# Mutating an antibody Fv against 5-carboxymethyl-2-hydroxymuconate Delta-isomerase

The target is bacterial 5-carboxymethyl-2-hydroxymuconate Delta-isomerase: MPHCIVEYTDNLGPEVGIRDLLEKVAAKFRDSDGVFPTGGIRVRAIRLTEYVIADGMADDAFVNVTAKIGPGRDPAFKKRFFSELFSVVKEHLQPVFDTRSFALSLYVEEADENGSYKENNIHARLKNRHQQL

The starting Fv and first reference, each chain numbered sequentially: VH: DVQLQESGPSLVKPSQTLSLTCSVTGDSVTSGAWSWIRKFPGNRLEYMGYVHGSGSTGYNPSLKSRISITRDTSKNQYYLDLNSVTTEDTATYYCANLIRFYWGQGTLVTVSA VL: DIVLTQSPATLSVTPGNSVSLSCRASQSIRKSLHWYQQKSHESPRLLIKFASKLASGIPSRFSGSGSGTDFTLSINSVETEDFGMYFCQQSLENPATFGGGTKLEIK

All structures and effects on binding here are computed predictions, not measurements.

## Trial 1: heavy-chain p.Gly53His, p.Ser54Asp and p.Leu98Tyr

Problem: Are these mutations positive, negative or null for predicted affinity?

Solution: Strongly negative, most likely. In the reference, heavy-chain Ser54 hydrogen-bonds to target Asp20, Leu98 grazes target Glu15, and Gly53 has no lasting contact. The variant cannot be placed reliably. An aspartate facing Asp20 may be repelled, although either of the other mutations could contribute.

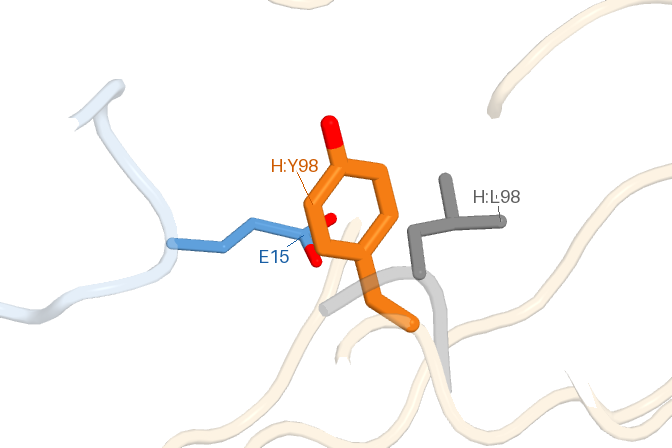
Heavy-chain p.Leu98Tyr overlaid on the reference pose near target Glu15, with the old side chain gray, the new one orange and the target blue. Here and below, any dashes link polar atoms that lie close in one sampled model; the discussion ignores those that don't recur across predictions.

## Trial 2: heavy-chain p.Ala33Glu and p.Arg100Gly, light-chain p.Arg30Ser

Problem: What do these mutations do to the modelled strength of the complex?

Solution: They weaken it greatly, leaving no dependable pose. They remove the salt bridges from heavy-chain Arg100 to target Asp98 and from light-chain Arg30 to target Asp10. Heavy-chain Ala33, which rests against target Glu15, also becomes acidic. Each change plausibly suits this acidic surface poorly.

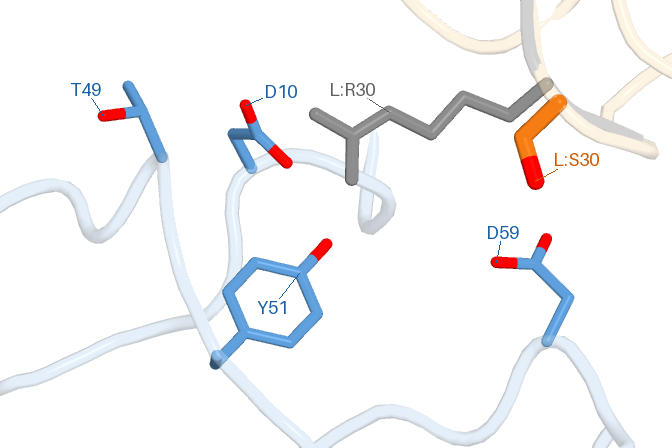
Light-chain p.Arg30Ser overlaid on the reference pose, with target Asp10, Thr49, Tyr51 and Asp59.

## Trial 3: heavy-chain p.Ser35Asn and p.Tyr50Lys, light-chain p.Ser91Gln

Problem: Would these mutations tighten or loosen the grip on the target?

Solution: Loosen it considerably, by prediction. Heavy-chain Ser35 hydrogen-bonds to target Glu15, and heavy-chain Tyr50 lies against that glutamate. Light-chain Ser91 brushes target Gly13 and Pro14. The variant's placement is uncertain, but reshaping the surroundings of Glu15 may cost more than a lysine's charge can repay.

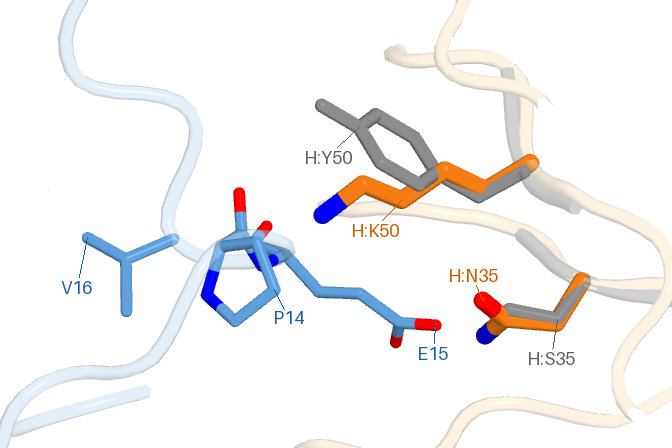
Heavy-chain p.Tyr50Lys and p.Ser35Asn overlaid on the reference pose, with target Pro14, Glu15 and Val16.

## Trial 4: heavy-chain p.Tyr50Asp and p.Ser56Tyr

Problem: Say the binder carries this pair. Gain, loss or no real change in binding?

Solution: A large predicted loss, with no convincing pose. Heavy-chain Asp50 replaces the ring beside target Glu15 with a like charge, a plausible penalty. The heavy-chain Ser56 hydroxyl that bonds to target Asp20 also goes, and this trial cannot separate the effects.

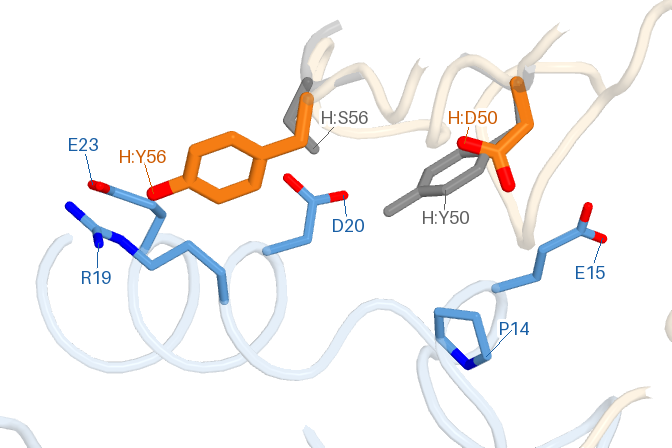
Heavy-chain p.Ser56Tyr and p.Tyr50Asp overlaid on the reference pose, with target Pro14, Glu15, Arg19 and Asp20.

## Trial 5: heavy-chain p.Gly53Lys, light-chain p.Arg30His

Problem: Tighter or looser binding after these mutations?

Solution: Much looser, as computed, and the pose is doubtful. Light-chain Arg30 forms a salt bridge with target Asp10 and a hydrogen bond with target Tyr51. Histidine, shorter and mostly neutral, probably cannot replace that bridge. Heavy-chain Gly53 has no persistent contact, but its loop may need glycine's flexibility.

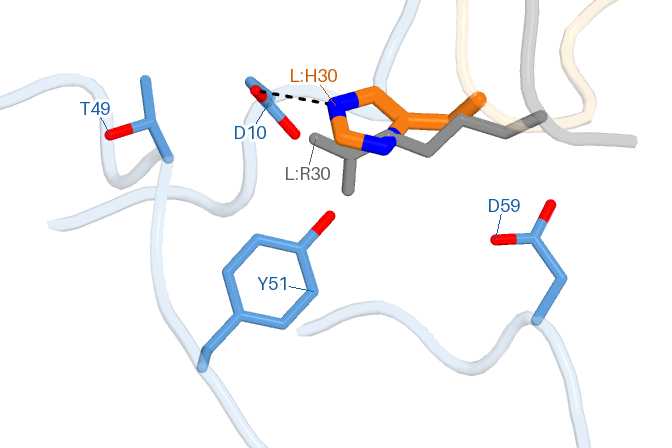
Light-chain p.Arg30His, with target Asp10, Thr49, Tyr51 and Asp59.

## Trial 6: heavy-chain p.Ala33Asn and p.Arg100Tyr

Problem: Does this pair rate as positive, negative or null for predicted affinity?

Solution: Very negative, most likely. Heavy-chain Arg100 lies against target Pro95 and pairs with target Asp98, a charge pairing that tyrosine cannot make. Asparagine may also be too large where heavy-chain Ala33 meets target Glu15. Without a trustworthy pose, both explanations remain inferences.

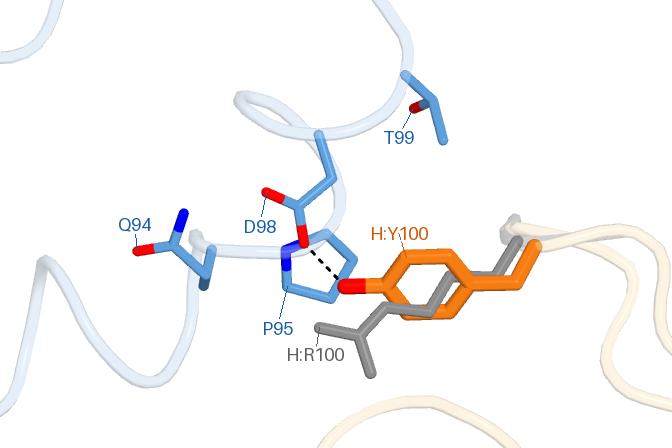
Heavy-chain p.Arg100Tyr, with target Gln94, Pro95, Asp98 and Thr99.

## Trial 7: light-chain p.Lys31His and p.Leu92Lys

Problem: What does this pair do to the computed strength of the complex?

Solution: It strengthens it. In CDR-L3, Leu92 rests on target Asn11, whereas Lys92 forms a salt bridge with target Asp10. The lysine comes near the like-charged target Arg47, but light-chain Glu93 gains a bridge to that arginine, perhaps offsetting the repulsion. Light-chain His31 touches target Asp59 just as Lys31 does. The new charge pairs are the likelier explanation, though neither mutation is tested alone. Both enter the reference.

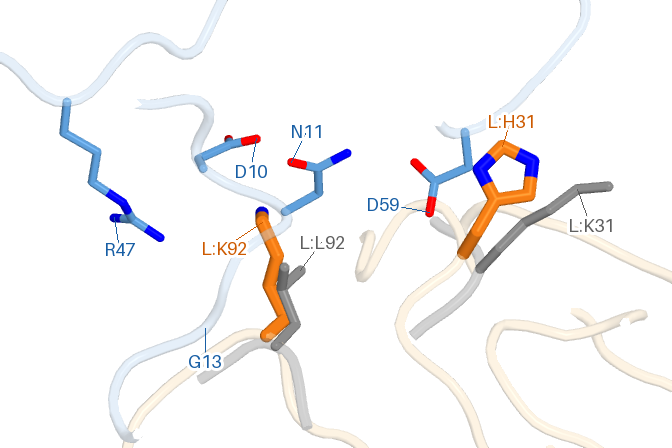
Light-chain p.Leu92Lys and p.Lys31His, with target Asp10, Asn11, Arg47 and Asp59.

## Trial 8: heavy-chain p.Ser54Asp, light-chain p.Lys49Asp and p.Asn94Tyr

Problem: Would these mutations tighten or loosen the predicted grip?

Solution: Loosen it sharply, and no reliable pose emerges. In the reference, heavy-chain Ser54 hydrogen-bonds to target Asp20, light-chain framework Lys49 bonds to the backbone of target Thr99, and light-chain Asn94 sits against target Pro14. Charged aspartate side chains cannot donate hydrogen bonds, and the tyrosine may crowd the proline.

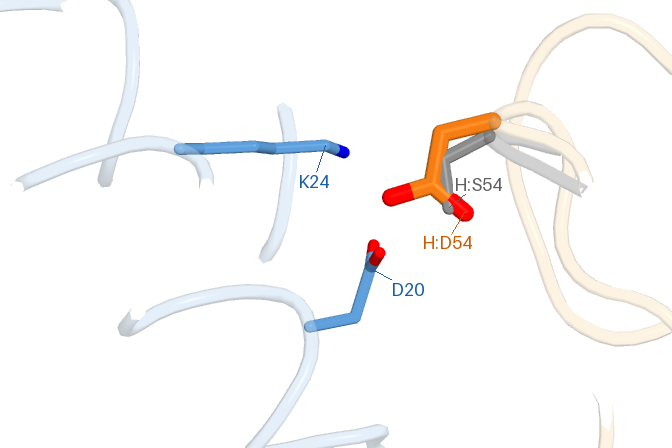
Heavy-chain p.Ser54Asp overlaid on the reference pose, with target Asp20 and Lys24.

## Trial 9: heavy-chain p.Gly32Asn, p.His52Arg and p.Ser56Tyr

Problem: Suppose these go into the binder. Gain, loss or no real change?

Solution: A predicted gain. In CDR-H2, His52 hydrogen-bonds to target Asp20 and touches target His92. Arg52 makes a salt bridge with Asp20 and hydrogen-bonds to His92 and the backbone of target Glu15 and Val16, despite approaching the positive target Lys24.

Heavy-chain Tyr56 trades serine's hydrogen bond for packing against target Arg19 and Asp20, and heavy-chain Asn32 settles against target Pro95. Elsewhere, heavy-chain Tyr50 gains a bond to the target Pro14 backbone, while heavy-chain Arg100 leaves Pro95 and light-chain Lys49 loses its bond to target Thr99.

The three mutations share the credit and join the reference. Since Tyr56 is tolerated here, p.Tyr50Asp looks the likelier culprit in trial 4.

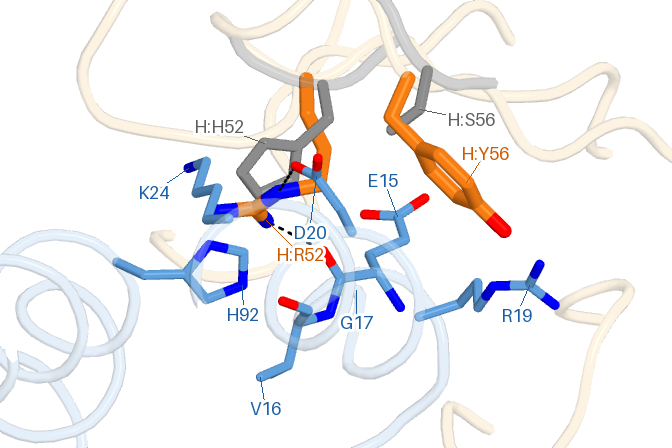
Heavy-chain p.His52Arg and p.Ser56Tyr, with target Glu15, Val16, Arg19, Asp20, Lys24 and His92.

## Trial 10: heavy-chain p.Arg52Leu, light-chain p.Ser32Tyr and p.Ser91Gly

Problem: Is binding expected to be tighter or looser after these mutations?

Solution: Far looser, with no settled pose. Leucine cannot reproduce the salt bridge or hydrogen bonds of heavy-chain Arg52, which probably matters. Light-chain Ser32 only skims target Asn11, and light-chain Ser91 skims target Gly13 and Pro14, but changing their size could also hurt.

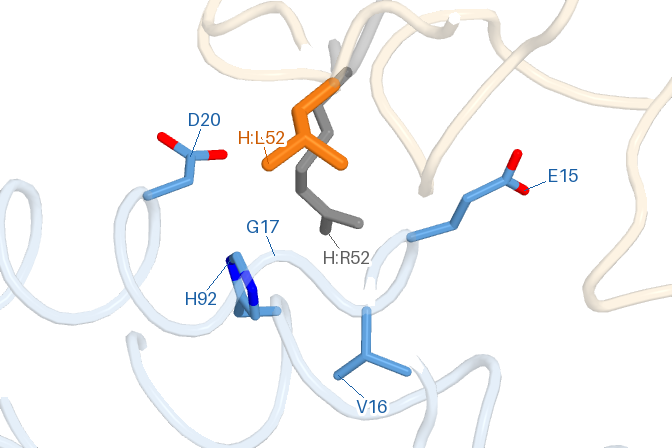
Heavy-chain p.Arg52Leu overlaid on the reference pose, with target Glu15, Val16, Asp20 and His92.

## Trial 11: heavy-chain p.Asn32Met and p.Ala33His

Problem: Is this pair positive, negative or null for modelled affinity?

Solution: Heavily negative, most likely. In CDR-H1, Asn32 contacts target Pro95 and Ala33 contacts target Glu15. The variant has no credible placement. Glutamate, asparagine and histidine at heavy-chain position 33 all accompany large losses, which suggests limited room, although none comes alone.

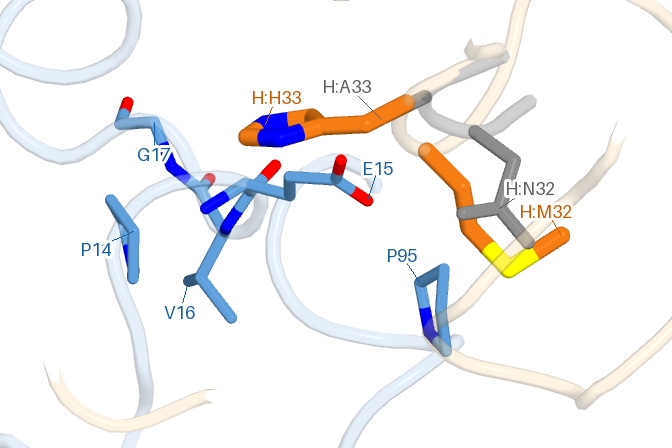
Heavy-chain p.Ala33His and p.Asn32Met overlaid on the reference pose, with target Pro14, Glu15, Val16 and Pro95.

## Trial 12: heavy-chain p.Arg52His, light-chain p.His31Lys

Problem: What do these reversions do to the predicted strength of the complex?

Solution: They weaken it greatly. Heavy-chain His52 still touches target Asp20 and His92 but lacks arginine's salt bridge and hydrogen bonds. Light-chain position 31 meets target Asp59 either way. Heavy-chain Tyr56 gains packing and a hydrogen bond with target Glu23, while light-chain Arg30 loses its bond to target Tyr51. The contacts point toward the loss of Arg52, without isolating it.

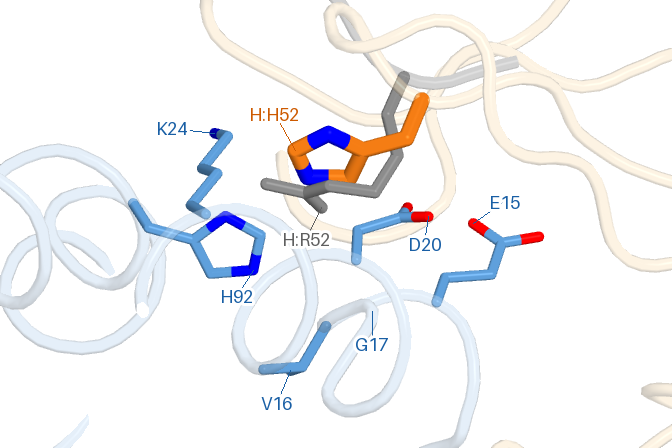
Heavy-chain p.Arg52His, with target Glu15, Val16, Asp20, Lys24 and His92.

## Trial 13: heavy-chain p.Ser31Lys and p.Ser54His

Problem: Would this pair tighten or loosen the hold on the target?

Solution: Loosen it, by prediction. Heavy-chain Ser31 hardly reaches target Pro95, whereas Lys31 forms a salt bridge with target Glu91. Heavy-chain His54 lies against target Lys24, giving up serine's hydrogen bond to target Asp20, and heavy-chain Tyr56 adds contact with target Glu23. The lost bond may be worth more than these additions.

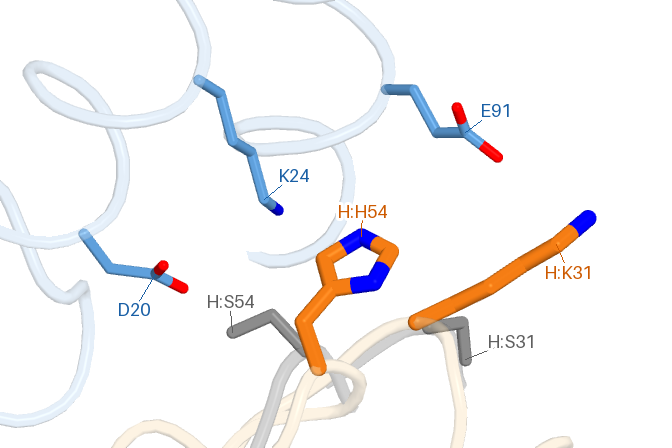
Heavy-chain p.Ser54His and p.Ser31Lys, with target Asp20, Lys24 and Glu91.

## Trial 14: light-chain p.Ser32Pro and p.Phe50Trp

Problem: Say both are built in. Gain, loss or no real change in binding?

Solution: A large computed loss. On the light chain, Trp50 contacts target Arg100 as Phe50 does, and Pro32 loses serine's faint touch on target Asn11. Light-chain His31 gains a hydrogen bond to target Asp59, while light-chain Arg30 loses its bond to target Tyr51. These modest shifts do not explain so large a drop.

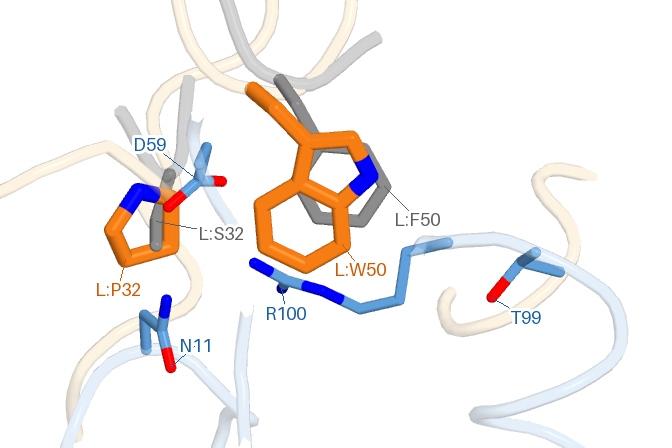
Light-chain p.Phe50Trp and p.Ser32Pro, with target Asn11, Asp59, Thr99 and Arg100.

## Trial 15: heavy-chain p.Arg100Trp, light-chain p.Ser91Asn

Problem: Tighter or looser binding after this pair?

Solution: Tighter, as modelled. In CDR-H3, Trp100 gives up arginine's salt bridge with target Asp98, but lies against target Pro95 and Asp98 and hydrogen-bonds to the Pro95 backbone. Light-chain Asn91, like serine, only brushes target Gly13 and Pro14. New packing joins heavy-chain Tyr50 to target Pro14, light-chain Phe50 to target Thr99, and light-chain Arg30 to target Asp10, though Arg30 loses its bond to target Tyr51.

The indole's broad face and NH donor may suit this helix, although the pair is tested only together. The old bridge is evidently replaceable, so trials 2 and 6 may owe much to their other mutations. Both changes enter the reference.

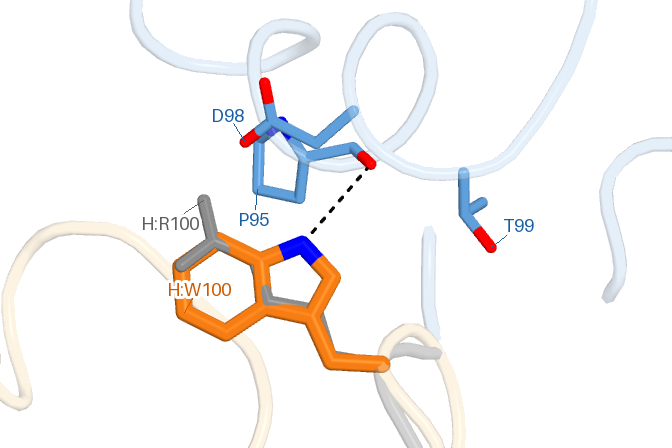
Heavy-chain p.Arg100Trp, with target Pro95, Asp98 and Thr99.

## Trial 16: heavy-chain p.Arg52Ser, p.Tyr56Gln and p.Phe101Ile

Problem: Do these rate as positive, negative or null for predicted affinity?

Solution: Strongly negative, most likely, with the pose unresolved. Serine is uncharged and probably too short to replace heavy-chain Arg52 between target Asp20 and His92. The heavy-chain Tyr56 ring against target Arg19 and Asp20 also goes. Heavy-chain Phe101 merely grazes target Thr99, but could support its loop.

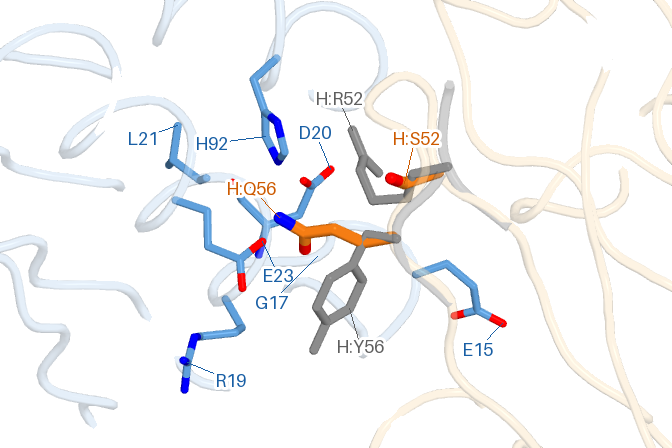
Heavy-chain p.Arg52Ser and p.Tyr56Gln overlaid on the reference pose, with target Glu15, Arg19, Asp20 and His92.

## The resulting design

The best design comes from trial 15 and is predicted to bind far better than the start. It carries heavy-chain p.Gly32Asn, p.His52Arg, p.Ser56Tyr and p.Arg100Trp, and light-chain p.Lys31His, p.Ser91Asn and p.Leu92Lys.

Its sequence: VH: DVQLQESGPSLVKPSQTLSLTCSVTGDSVTSNAWSWIRKFPGNRLEYMGYVRGSGYTGYNPSLKSRISITRDTSKNQYYLDLNSVTTEDTATYYCANLIWFYWGQGTLVTVSA VL: DIVLTQSPATLSVTPGNSVSLSCRASQSIRHSLHWYQQKSHESPRLLIKFASKLASGIPSRFSGSGSGTDFTLSINSVETEDFGMYFCQQNKENPATFGGGTKLEIK

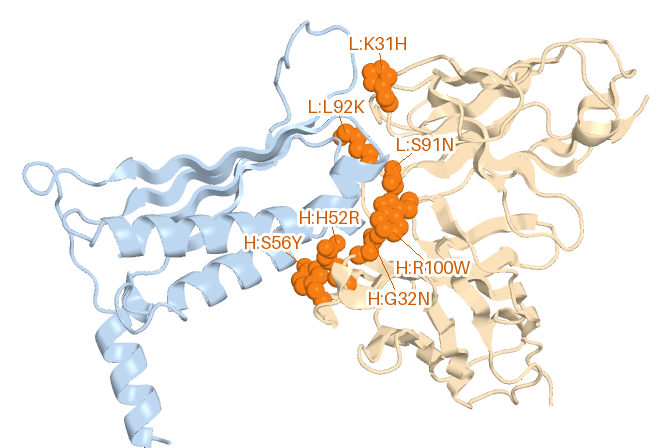
The whole final complex, with the target pale blue, the binder pale orange and side chains that differ from the start as orange spheres.

## What does this target want from a binder?

The predictions favor positive charges and hydrogen-bond donors facing target Asp20 and Asp10. Heavy-chain Arg52 and Ser54 serve the former, and light-chain Arg30 and Lys92 the latter, with light-chain Glu93 pairing with target Arg47 nearby.

Around target Glu15, they favor a small heavy-chain Ala33 among the aromatic heavy-chain Tyr47 and Tyr50 and aliphatic Leu98 and Ile99. On the helical surfaces, they favor broad rings: heavy-chain Tyr56 at target Arg19 and Asp20, and heavy-chain Trp100 at target Pro95 and Asp98.

They argue against acids at heavy-chain positions 33, 50 and 54, bulk at heavy-chain position 33 or light-chain position 32, and replacing heavy-chain Arg52 or light-chain Arg30. Because every trial combines mutations, each single-position preference remains an inference.